Designing a minibinder against a PadR family protein

The target is a bacterial transcription regulator PadR N-terminal domain-containing protein.

Target sequence: MCDIKSCGCHDHHLKIEGFIVPCILFLLDEKPAHGYELMEKLNSLAFVEMPPDPSMVYRHLRHLEKEGQVKSKLEPGSGGPARKVYSMTADGKEYLHLWAAKISSRLSVLQKFLDAYEKKYGADEN

Starting binder sequence: SEEEKREIKREIAKEIFDILEALSDLIEELKERGEGNEEIIERIEDIEEELIEIAMYLLEQLQ

Predicted complex (target, then binder):
Amino acid sequence: MCDIKSCGCHDHHLKIEGFIVPCILFLLDEKPAHGYELMEKLNSLAFVEMPPDPSMVYRHLRHLEKEGQVKSKLEPGSGGPARKVYSMTADGKEYLHLWAAKISSRLSVLQKFLDAYEKKYGADEN
Amino acid sequence: SEEEKREIKREIAKEIFDILEALSDLIEELKERGEGNEEIIERIEDIEEELIEIAMYLLEQLQ
């Protein structure tokens, strides 16, 4: 029987979809941002292979706000409707650090696999 | 001018993203209210998808 607490092999949330949350928090720690600014920055990140669509990003922002990791306020728009400005909270910063620790742990496991692969196949010339 | 055309596209993209944000909030509010909203949500999601295509096209043009 394997559950999340009993097996480190369940620590496989490094896919782009799961990686969006720490990216959002990372960008908001630099500077508060409107949703469109955040989308622009997410789409330009070199380590994002396929940027998420806006509806997924806004869903993550809403969830993070509901959990207290992000907050928003309305700022008057220039000639248009007011726009939300998102910022990271202290809880969000702790959550980002937890994400960094999870990523580091996963990298260690992946490195062990690559070391074993290299031992098995790297001495042979194909 | 080329710069003037780019600024217009940028402002259009910003407005579409604002609309997408509002639609995302509306969809989630409708889901939280519970039963009876599934058809309306689906129709709003169809509109959202079309707007996403336009917004992403504009972002690509501005790069």

Nothing here was measured in a laboratory: all structures and effects on binding are a model's predictions.

What does Ile52→Asn do in the binder's second helix? It is predicted to boost binding and is carried forward. The starting design has no reliable placement on the target, whereas Asn52 rests against target Asp53 and Pro54 and hydrogen bonds to both the backbone and side chain of Ser55. An amide can make bonds that isoleucine's hydrocarbon cannot, which may anchor the helix.

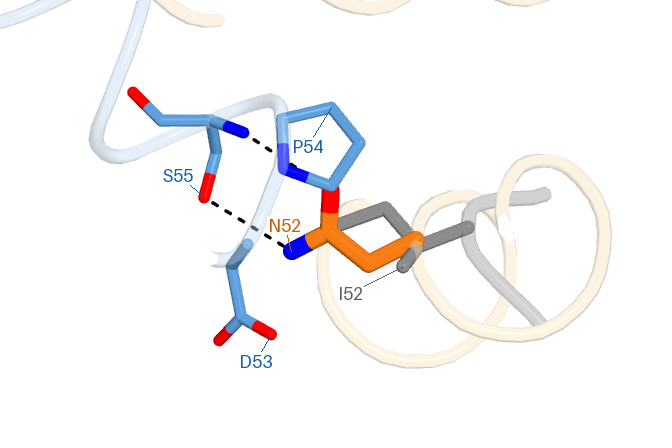
Ile52→Asn, with the old side chain in gray, the new in orange, and target Asp53, Pro54 and Ser55 in blue. Here and below, any dashes link polar atoms that lie close in one sampled model; the discussion ignores those that don't recur across predictions.

How does Phe17→Tyr fare in the first helix? Predicted affinity falls. Phe17 lies against target Gly35, Tyr36, Met39, Pro54 and Tyr58, and with tyrosine the model cannot place the binder confidently. This largely nonpolar patch may accommodate the added hydroxyl poorly.

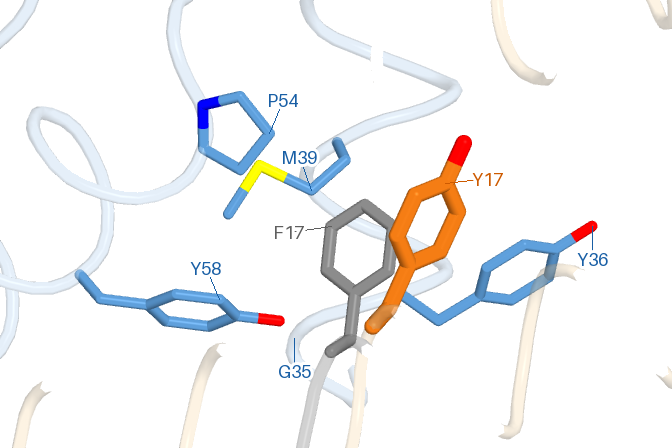
Phe17→Tyr beside target Tyr36, Met39, Pro54 and Tyr58.

What if Phe17→Tyr comes with Glu48→Ala and Leu59→Met in the second helix? Predicted affinity decreases sharply, and no dependable complex emerges. Besides altering the ring, this trial removes Glu48's salt bridge to target Arg59 and replaces a leucine touching target Tyr36 and Met39. The trial alone cannot divide the blame.

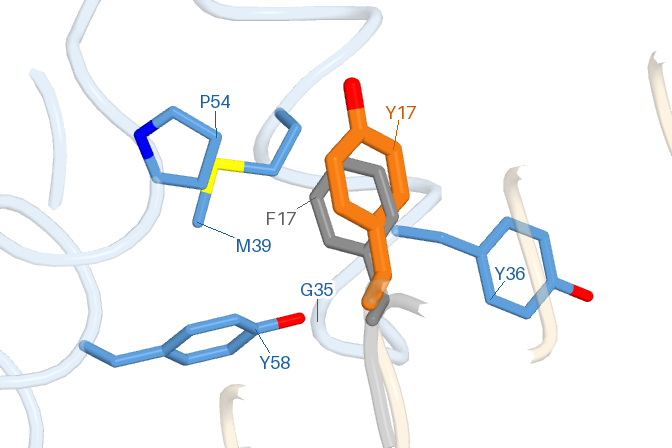
Phe17→Tyr with target Gly35, Tyr36, Met39, Pro54 and Tyr58.

What follows from Leu20→Ile, Glu29→Asp and Arg33→Lys, all in the first helix? Predicted affinity rises, and all three join the best design so far. Ile20 keeps leucine's contacts with target Pro54 and Tyr58 and adds Ser55. Asp29 forms a salt bridge to target Arg62 that Glu29 lacked, while position 33 has no lasting contact either way.

Binder Glu28 and Glu32 also gain salt bridges to target Arg59 and Arg62, respectively, although binder Ser24 loses its hydrogen bonds to Arg62. Both packing and charge pairing could contribute, so no single mutation earns the credit.

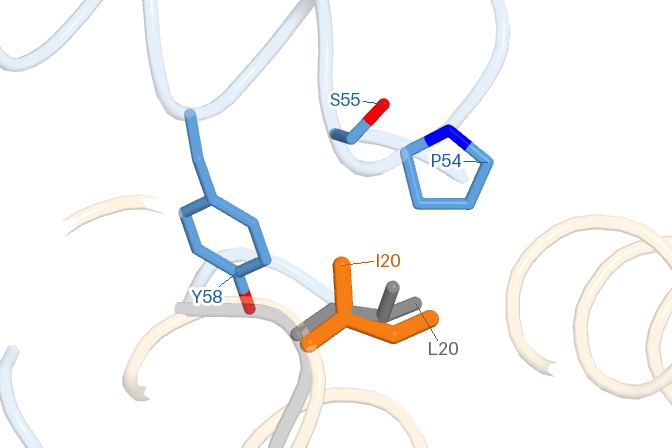
Leu20→Ile beside target Pro54, Ser55 and Tyr58.

How do Asp18→Glu and Glu21→Arg in the first helix affect the design? They are predicted to diminish binding greatly, leaving the binder's placement uncertain. Asp18 had a hydrogen bond to target His34 and a salt bridge to Arg83, while Glu21 touched target Tyr58 and Lys84 and hydrogen bonded to Tyr86. An arginine near Lys84 may be repelled, and the longer acid at 18 may also fit poorly.

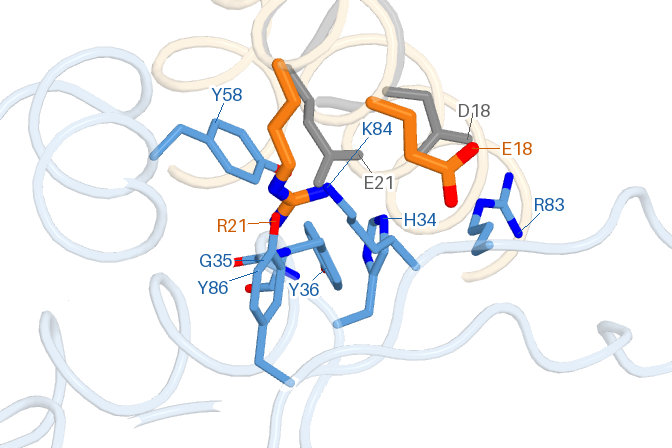
Glu21→Arg and Asp18→Glu laid onto the earlier design's pose, with target His34, Tyr58, Arg83, Lys84 and Tyr86.

What does Phe17→Tyr do now that Ile20, Asp29 and Lys33 are present? Predicted affinity falls steeply. This time the complex is placed, and Tyr17 still meets target Tyr36, Met39 and Pro54 and keeps its backbone hydrogen bond to Tyr58. However, it no longer packs against Gly35 or Tyr58, and binder Arg10 and Ala13 lose target Tyr36. The hydroxyl again seems to disturb the fit.

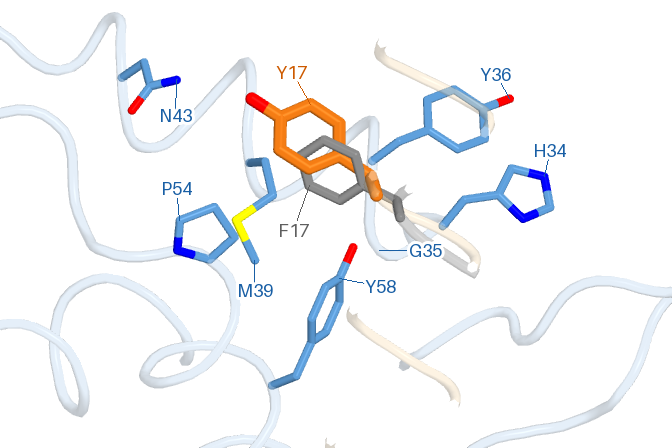
Phe17→Tyr among target Tyr36, Met39, Asn43, Pro54 and Tyr58.

And Leu62→Phe, near the end of the second helix? Predicted affinity decreases. Leucine only grazes target Tyr36, and phenylalanine only grazes Glu40, so the local contacts explain little. Elsewhere, binder Ala13, Phe17 and Met56 lose packing against target Tyr36, Tyr58 and Met39, respectively, suggesting that the larger ring shifts the binder.

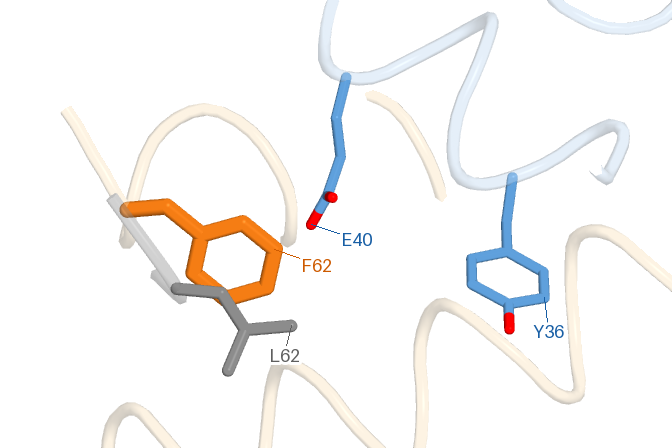
Leu62→Phe near target Tyr36 and Glu40.

What happens with Glu21→Trp, Ser24→Asp and Asn52→Thr, spread over both helices? There is a large fall in predicted affinity, with no trustworthy arrangement of the complex. Tryptophan replaces the acid that hydrogen bonds to target Tyr86, and threonine replaces the amide that bonds to Ser55. Aspartate adds charge where serine lightly brushed target Ser55, Tyr58 and Arg59. Any of these could be responsible.

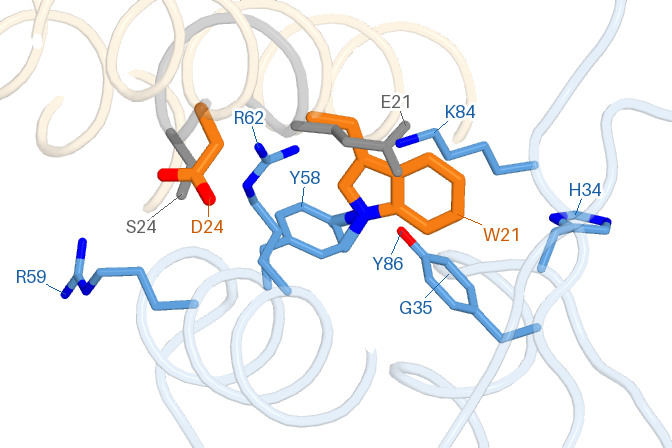
Glu21→Trp and Ser24→Asp with target Tyr58, Arg59, Arg62, Lys84 and Tyr86.

Where do Arg10→Ile, Ile20→Val and Glu32→Ser in the first helix lead? Together they are predicted to diminish binding. Val20 touches the same residues as isoleucine, but Ile10 retains little of arginine's contact with target Tyr36, and Ser32 gives up salt bridges to target Arg62 and Lys66. Binder Glu28 and Asp29 lose their salt bridges too, making weaker charge pairing a plausible cause.

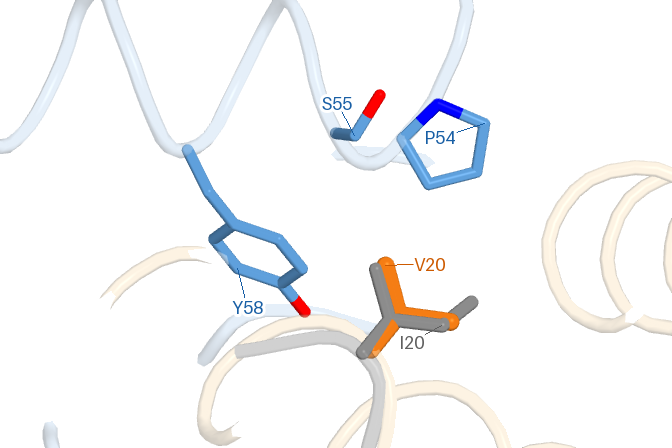
Ile20→Val beside target Pro54, Ser55 and Tyr58.

What is the effect of Glu48→Ser in the second helix? Predicted affinity falls. Glutamate leans on target Ser55 and pairs with Arg59, whereas the short, neutral serine scarcely reaches Ser55. Binder Glu28 also loses its bridge to Arg59, so this target arginine probably benefits from acidic partners.

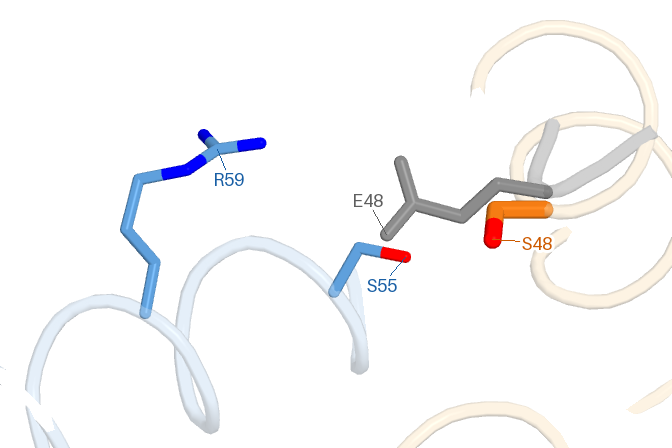
Glu48→Ser with target Ser55 and Arg59.

How does the design respond to Ile20→Lys in the first helix? Its predicted affinity decreases greatly, and the model finds no convincing way to seat it. Isoleucine fits against target Pro54, Ser55 and Tyr58. Burying a charge beside the proline and tyrosine rings is likely to be costly.

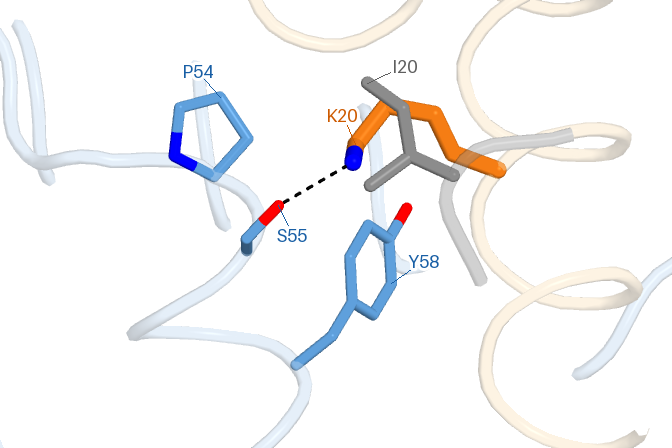
Ile20→Lys beside target Pro54, Ser55 and Tyr58.

What about Ala13→Leu, earlier in the same helix? This mutation is predicted to diminish binding. Alanine's methyl group sits against target Tyr36, but leucine makes no persistent contact. Binder Arg10 also loses Tyr36, and Phe17 stops packing against target Tyr58, as though the extra bulk pushes the helix away.

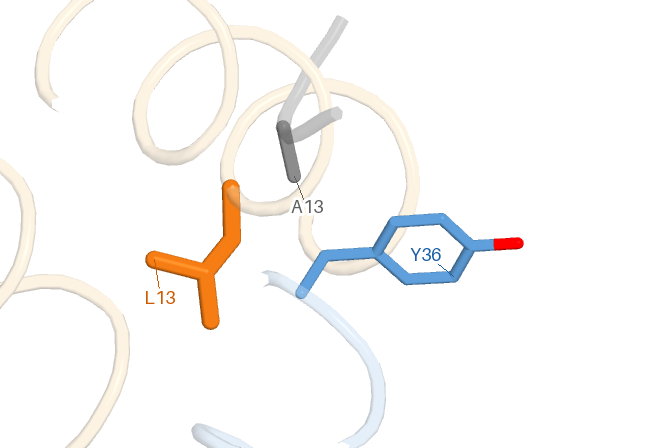
Ala13→Leu near target Tyr36.

What does Glu48→Ala do on its own? Predicted affinity falls sharply. Like serine, alanine loses the salt bridge to target Arg59 and hardly meets Ser55. Binder Asn52 gains a hydrogen bond to target Asp53, but the first helix loses some packing on target Tyr36 and Tyr58. Both replacements point to the value of glutamate, though the contacts do not clearly explain why alanine costs more.

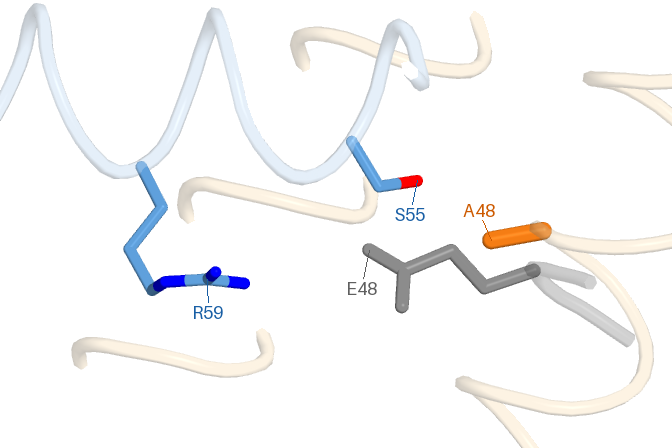
Glu48→Ala with target Ser55 and Arg59.

How do Asp25→Glu and Glu28→Asp in the first helix fare alongside Asn52→Ala? The result is a decrease in predicted affinity. Position 25 trades its salt bridge to target Arg62 for simple contact, while Asp28 bridges both Arg59 and Arg62. Ala52 still touches target Pro54 but loses Asp53 and the hydrogen bonds to Ser55, and binder Lys31 comes near the like-charged target Arg59. The missing hydrogen bonds may matter, but this trial does not isolate them.

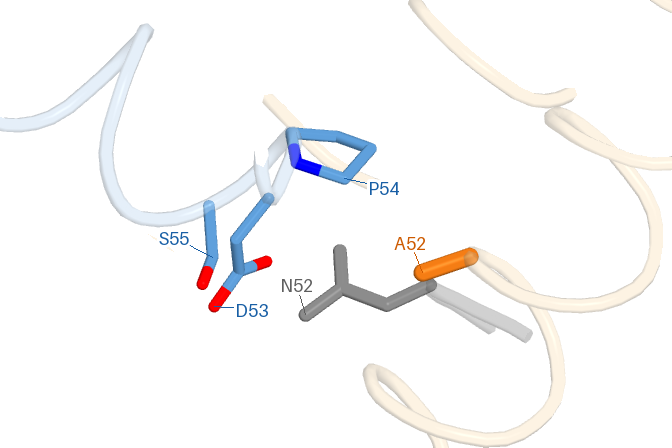
Asn52→Ala beside target Asp53, Pro54 and Ser55.

What comes of pairing Glu15→Asp in the first helix with Asn52→Asp in the second? The pair is predicted to diminish binding severely, and the binder's position becomes unreliable. Glu15 only skimmed target Arg83, whereas Asn52 bonded to target Ser55 right beside Asp53. Aspartate at 52 loses a hydrogen bond donor and may be repelled by Asp53, although a contribution from position 15 cannot be excluded.

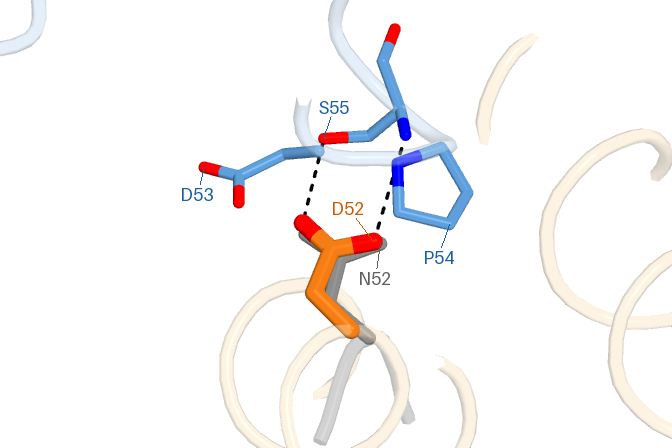
Asn52→Asp beside target Asp53, Pro54 and Ser55.

What do Ile19→Ala and Ser24→Val do in the first helix? Predicted affinity increases, and both are kept. Position 19 has no regular target contact before or after. Val24 settles against target Ser55, Tyr58 and Arg59, which serine only brushed. Its larger nonpolar side chain probably fills a gap, though the two mutations are not tested separately.

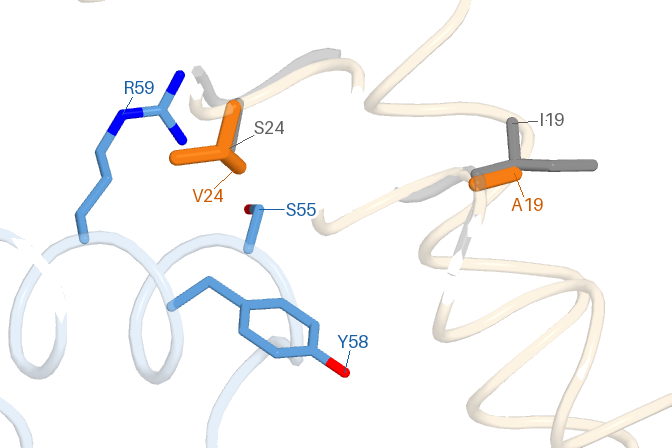
Ser24→Val and Ile19→Ala with target Ser55, Tyr58 and Arg59.

Which design is best overall? It carries Ile19→Ala, Leu20→Ile, Ser24→Val, Glu29→Asp, Arg33→Lys and Ile52→Asn. Its predicted affinity is far above that of the start, and its interface is modelled with confidence.

Final binder sequence: SEEEKREIKREIAKEIFDAIEALVDLIEDLKEKGEGNEEIIERIEDIEEELNEIAMYLLEQLQ

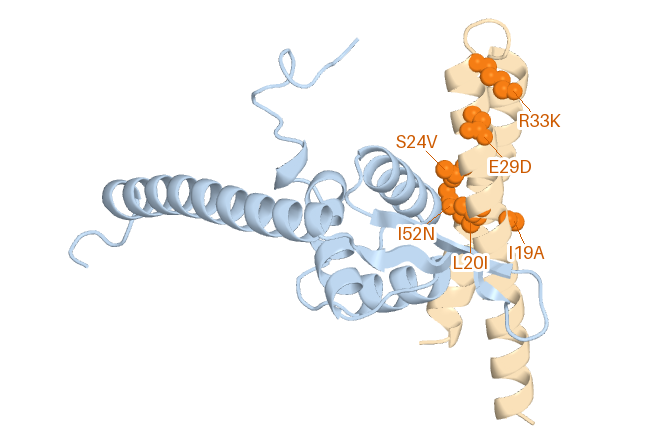
The whole final complex, with the target in pale blue, the binder in pale orange, and side chains that differ from the start as orange spheres.

What does this target want from a binder? The predictions favor a nonpolar center on the first helix, with phenylalanine at 17, isoleucine at 20 and probably valine at 24, together covering target Tyr36, Met39, Pro54, Ser55 and Tyr58. A small alanine at 13 and the long Arg10 lie against target Tyr36. On the second helix, Met56 and Leu59 cover target Met39, and the neutral amide of Asn52 hydrogen bonds to target Ser55.

Around this center, the predictions favor acids facing the target's basic residues. Binder Glu48 and Glu28 pair with target Arg59, binder Asp25, Asp29 and Glu32 with target Arg62, and binder Glu15 and Asp18 with target Arg83. Binder Glu21 sits by target Lys84 and hydrogen bonds to Tyr86.

They disfavor tyrosine at 17, lysine at 20, leucine at 13, phenylalanine at 62 and short neutral residues at 48. Replacing Glu21 or Asn52 also looks unfavorable, though that evidence comes only from combined mutations.